# Tuning a nanobody against a Mucorales C2 domain protein

The starting design was a 113-residue nanobody (VHH) set against a C2 domain-containing protein from Mucorales. Nothing was measured in a lab: both structures and outcomes are computed predictions.

Target: MFSSHNNPEGILHVTIVEARKLKGEDLIGKNDPYVEFWIDSKYKQRTKELSNTNNPVFNQTFTFPLSQGSSDHKIHFTVLDKDLVGSDKIGEVTVDFADIIQQNRPVDEWYKITGKTGLRSHGELRLAISFVHQQPY

Starting nanobody: DVQLVESGGGLVQPGGSLRLSCAASESIASFKLIAWYRQGPGEQRELVAVIFSSGSIFYADSVKGRFTISRDNAKNMVYLLMSNLRPEDTAVYYCNRNALGPWGQGTQVTVSS

Numbering runs sequentially along each chain rather than by an antibody scheme, and residues belong to the binder unless marked as the target's.

Leu33, Val50 and Phe52 gathered around target Pro65. In CDR2, Ser54 and Ser56 hydrogen-bonded to target Glu9, while Phe58 lay against target Ile11. CDR3 reached target Tyr43, Gln45 and Phe64, and framework Tyr37 and Gln44 bonded to the backbone of target Thr63 and Thr61, respectively.

## Round 1: N98Y

Asn98, in CDR3, only grazed target Tyr43. Binding-wise, the N98Y variant was predicted to be improved, and it became the running best. Tyr98 found no lasting partner, although Phe52 picked up target Gly10, so the benefit may have been indirect.

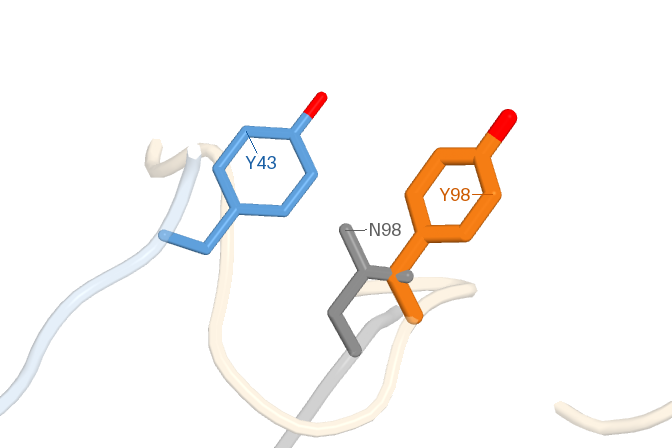
N98Y near target Tyr43, with the old side chain gray, the new one orange and target residues blue. Only one of the repeated predictions is pictured each time, with dashes for its possible hydrogen bonds; the text counts only contacts that most of the models share.

## Round 2: F52M/L100Y

Phe52 touched target Glu9, Gly10, Pro65 and Gln134, while Leu100 met target Phe37, Gln45 and Phe64. Variant F52M/L100Y was predicted to be sharply affinity-lowering. It could not be placed reliably. Losing a flat ring or enlarging the leucine could each be responsible.

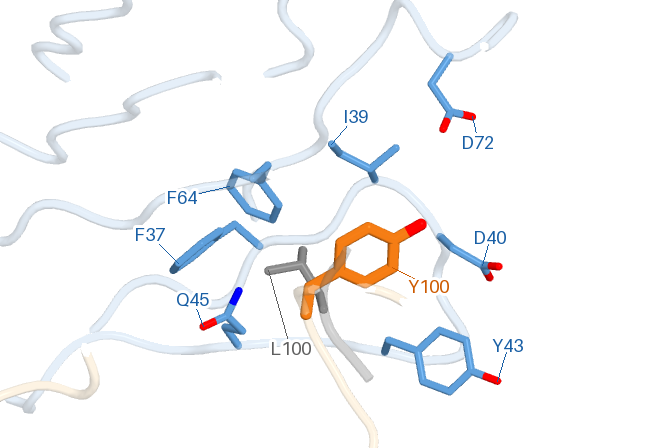
L100Y with target Phe37, Tyr43, Gln45 and Phe64.

## Round 3: K32G

Lys32, in CDR1, rested against target Ser67. With K32G, the binder's modelled hold on the target loosened. Gly32 scarcely reached that serine, and Leu100 lost its backbone hydrogen bond to target Gln45, although Leu33 gained target Leu66. The lysine's long side chain probably supplied useful contact.

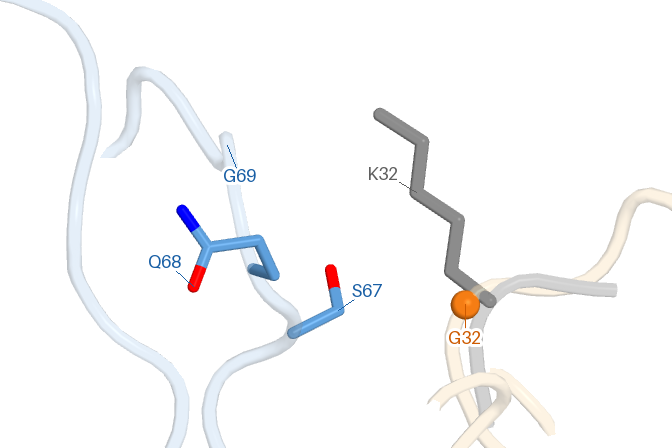
K32G with target Ser67, Gln68 and Gly69.

## Round 4: K32N/S56R

Lys32 contacted target Ser67, and Ser56 hydrogen-bonded to target Glu9. The K32N/S56R variant was expected to bind more weakly than the running best. Asn32 kept the serine contact, and Arg56 formed a salt bridge with target Glu9 while touching target Gln134 and Pro136. Phe52, however, lost target Gly10. A new charge pair did not guarantee a gain, though neither replacement can be blamed individually.

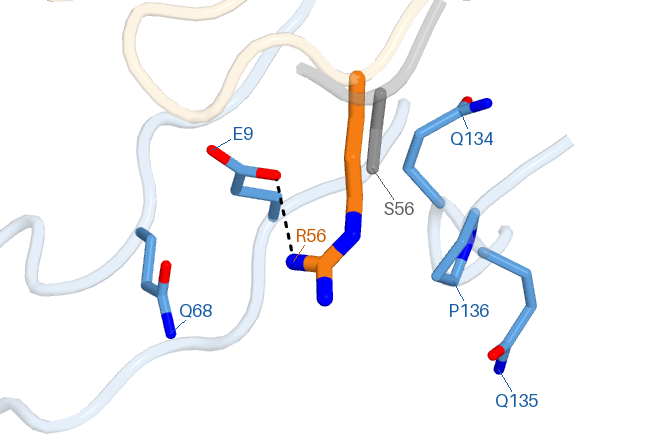
S56R with target Glu9, Gln134 and Pro136.

## Round 5: S53R/Y98D

Neither Ser53 nor Tyr98 had a stable partner on the target. Binding-wise, S53R/Y98D was computed to be greatly improved, and both replacements were carried forward.

The binder shifted position. Lys32 now bonded to the backbone of target Gln68, Tyr37 met target Tyr43, and Gln44 met target Gln45. Leu47 left target Ile11 and Thr63, and Phe52 left target Pro65. Arg53 had no lasting contact and Asp98 only brushed target Ser67, so the gain presumably came from the new seating, with neither replacement isolated as its cause.

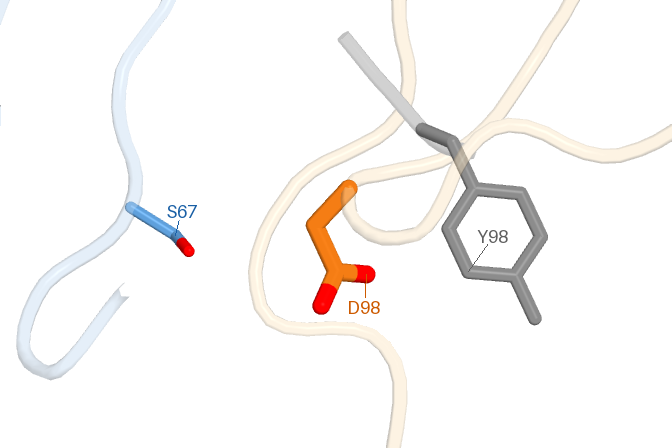
Y98D near target Ser67, with the old binder laid onto the new pose.

## Round 6: L100N

Leu100 now lay against target Asp40 and Lys42. Variant L100N was predicted to be strongly affinity-lowering. Asn100 kept only a faint contact with target Asp40, and Gln44 lost target Gln45 and its backbone bond to target Arg46. Even beside charged residues a nonpolar side chain seemed preferable, perhaps because it can cover their hydrocarbon portions.

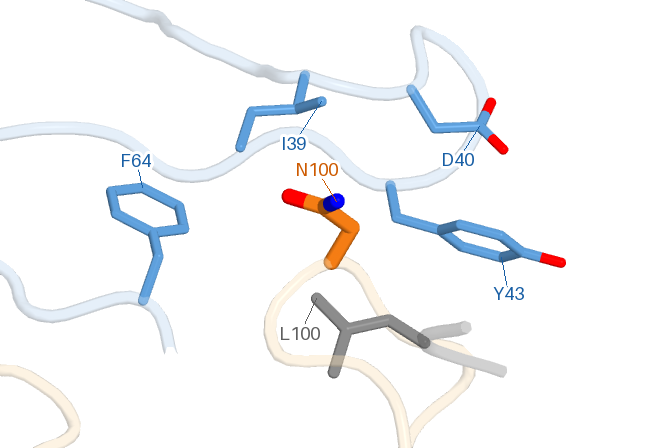
L100N with target Asp40 and Tyr43, the old binder laid onto the new pose.

## Round 7: F52N

Phe52 covered target Glu9, Gly10 and Gln134. With F52N, the predicted hold loosened drastically, and no dependable complex emerged. Glycine leaves the backbone exposed for a flat ring to lie on, and a small amide probably could not cover the same surface.

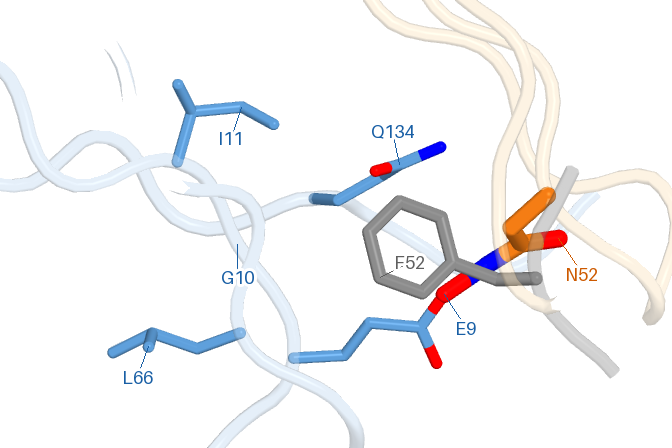
F52N with target Glu9, Gly10 and Gln134.

## Round 8: L33M/V50F

Leu33 and Val50 both touched target Pro65, with Leu33 also reaching target Ser67. The L33M/V50F variant was expected to bind far more weakly than the running best. Its placement was uncertain. Both replacements stayed hydrophobic, so crowding around the proline is a plausible cause, though their effects cannot be separated.

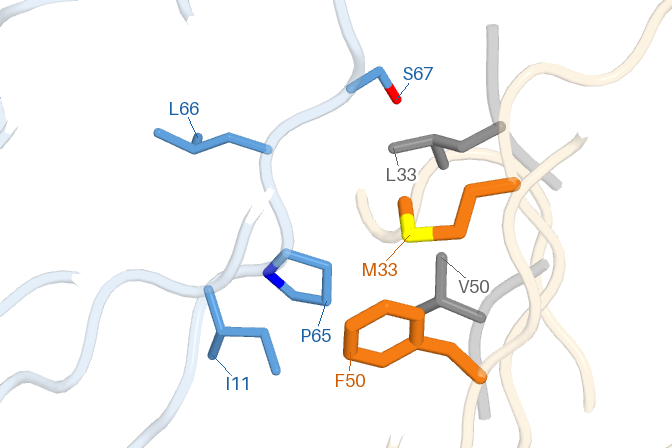
L33M/V50F with target Pro65 and Ser67.

## Round 9: F58I

Phe58 sat against target Ile11. Binding-wise, F58I was predicted to be severely impaired, with no trustworthy binding arrangement. Being hydrophobic was apparently insufficient, as isoleucine lacks the ring's reach and broad face.

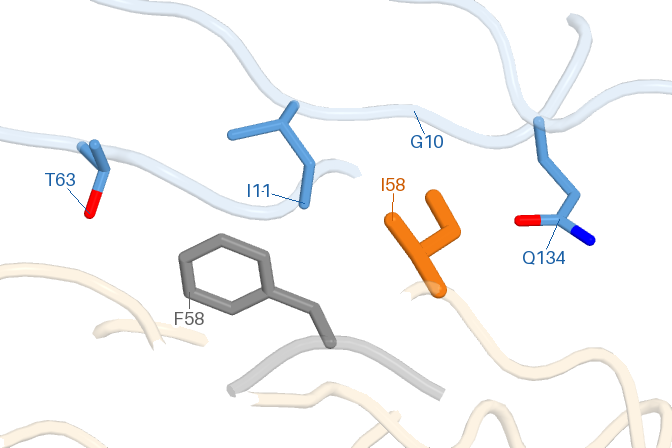
F58I with target Ile11, Thr63 and Gln134.

## Round 10: S56A

Ser56 hydrogen-bonded to target Glu9 and touched target Gln134. Variant S56A was computed to be affinity-enhancing and became the running best.

Ala56 nestled against target Gln134, Gln135 and Pro136. Elsewhere, Arg45 gained a backbone hydrogen bond to target Gln45, Leu47 regained target Thr63, and Leu100 added target Tyr43. A close fit from a small side chain seemingly mattered more than bonding to the glutamate, which is consistent with round 4.

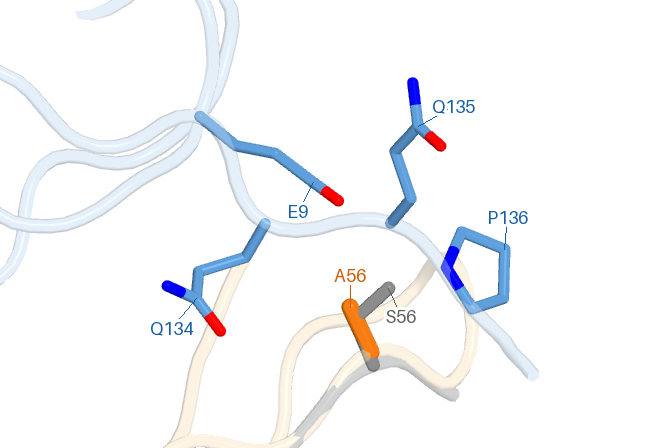
S56A with target Glu9, Gln134, Gln135 and Pro136.

## Round 11: S54Y

Ser54 still hydrogen-bonded to target Glu9. With S54Y, the modelled hold loosened greatly, and the binder could not be positioned with any certainty. Tyrosine also carries a hydroxyl, but probably held it too far out to reproduce the serine's bond.

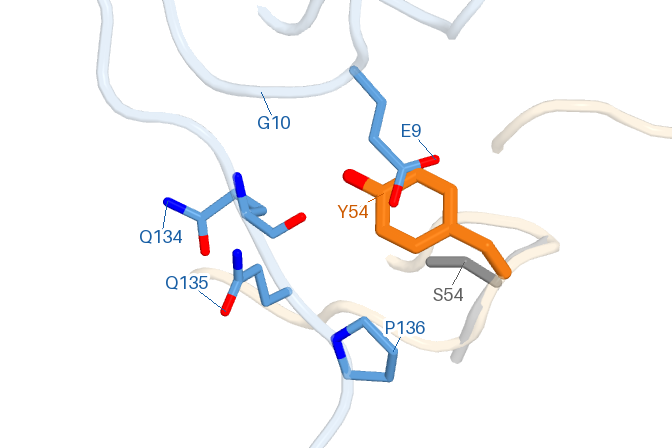
S54Y near target Glu9 and Gln134, with the variant laid onto the earlier design's pose.

## Round 12: F58L/L100A

Phe58 contacted target Ile11, while Leu100 touched target Asp40, Lys42 and Tyr43 and made a backbone bond to that lysine. F58L/L100A was expected to bind much more weakly than the running best. No reliable pose was found. Both replacements shrank side chains that had looked important in rounds 6 and 9, so either might account for the loss.

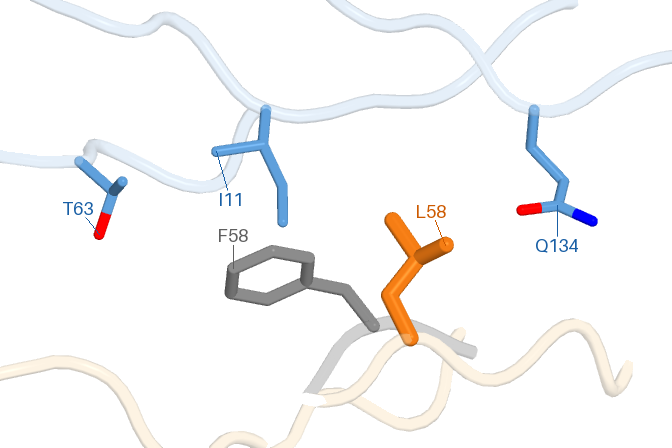
F58L with target Ile11, Thr63 and Gln134.

## Round 13: F52K/D98S

Phe52 lay across target Glu9, Gly10 and Gln134, and Asp98 now rested against target Ser67. Binding-wise, F52K/D98S was predicted to be heavily impaired, leaving the complex ill-defined. Lysine might have paired with the glutamate, but losing the ring likely cost more, as round 7 suggests. The share due to D98S is unknown.

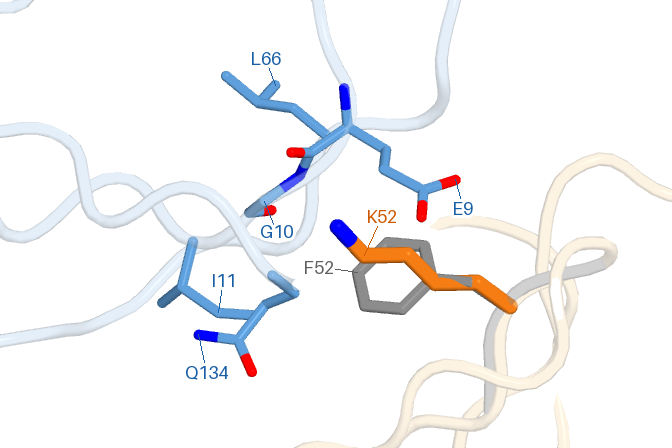
F52K near target Glu9, Gly10 and Gln134, with the variant laid onto the earlier design's pose.

## Round 14: L33W

Leu33 touched target Pro65 and Ser67. Variant L33W was computed to be markedly affinity-lowering.

Trp33 touched the proline and hydrogen-bonded to its backbone, but the binder moved. Starting contacts returned: Tyr37 with target Thr63, Gln44 with target Gln60, and Leu47 with target Ile11. The round 5 gains at Lys32, Tyr37 and Gln44 disappeared, suggesting that the indole was too bulky for the newer seating.

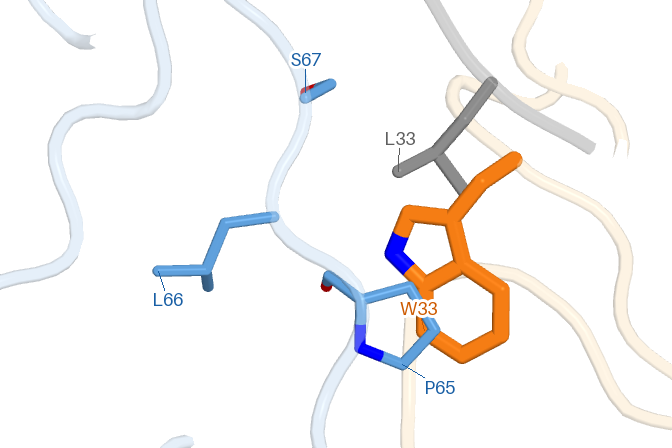
L33W with target Pro65, Leu66 and Ser67.

## Round 15: G55I

Gly55, in CDR2, just skimmed target Pro136. With G55I, the predicted hold loosened a great deal. Ile55 made no persistent contact, and Arg45 lost target Tyr43 and its bond to target Gln45. Isoleucine branches next to the backbone, which may have strained the loop.

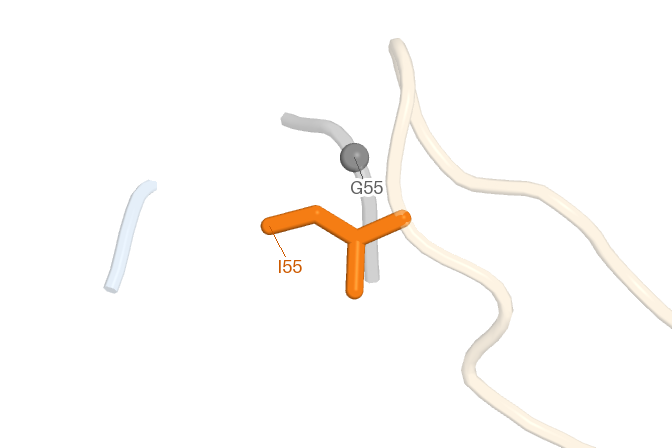
G55I with the old binder laid onto the new pose and no target residue close enough to draw.

## Round 16: G55R

Gly55 again started in glancing contact with target Pro136. G55R was expected to bind about on par with the running best, which stayed in place. Arg55 kept that light touch, while Arg45 lost its bond to target Gln45 and Leu47 lost target Thr63. Glycine was thus not essential, and a flexible chain may suit this turn better than isoleucine.

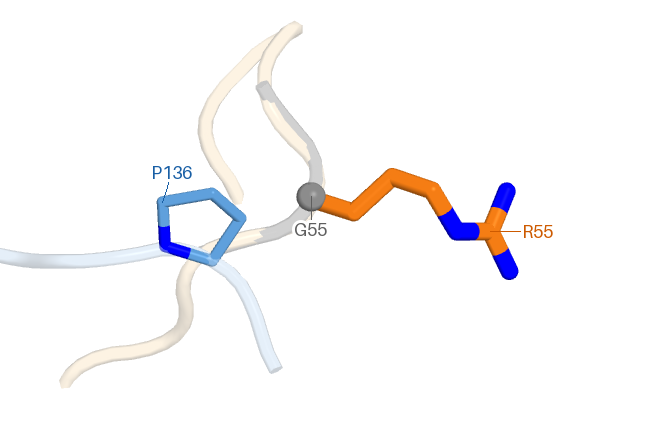
G55R beside target Pro136.

## Round 17: S54I

Ser54 donated its hydrogen bond to target Glu9. Binding-wise, S54I was predicted to be badly impaired, and no credible pose resulted. Isoleucine cannot bond to the carboxylate and, like tyrosine, adds bulk, so this position probably needs a side chain that is both small and polar.

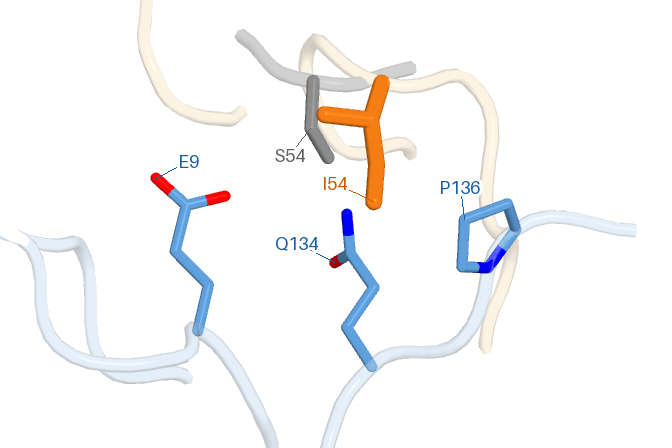
S54I with target Glu9, Gln134 and Pro136.

## What this target wants from a binder

The best design came from round 10 and differed from the start by S53R/S56A/N98D. Its interface was modelled with confidence, and its predicted binding was far better than the start's.

Final nanobody: DVQLVESGGGLVQPGGSLRLSCAASESIASFKLIAWYRQGPGEQRELVAVIFRSGAIFYADSVKGRFTISRDNAKNMVYLLMSNLRPEDTAVYYCNRDALGPWGQGTQVTVSS

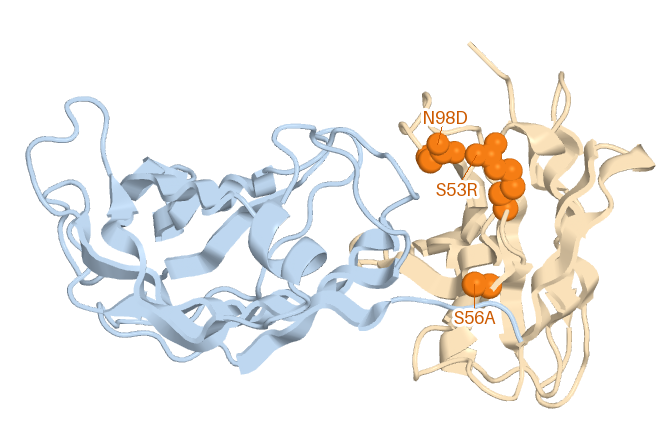
The final complex, target pale blue and binder pale orange, with side chains that differ from the start as orange spheres.

In CDR2, the predictions favored aromatic rings at 52, over target Glu9, Gly10 and Gln134, and at 58, against target Ile11. They also favored a small hydrogen-bond donor at 54 for target Glu9, and alanine at 56 against target Gln134 to Pro136.

Around target Pro65, they favored the modest hydrophobic side chains of Leu33 and Val50, with Lys32 reaching target Ser67 and Gln68. Leu100 suited the loop from target Asp40 to Tyr43. Framework Tyr37, Gln44, Arg45, Leu47 and Trp103 supported the interface along target Lys42 to Arg46, but were never varied. Arg53 and Asp98 were favored as a pair, apparently for the seating that came with them.

The predictions argued against removing either CDR2 ring, adding bulk at 33 or 54, trimming 32 to glycine, or placing isoleucine at 55 or asparagine at 100. A new hydrogen bond or salt bridge was a poor guide when the surrounding fit suffered.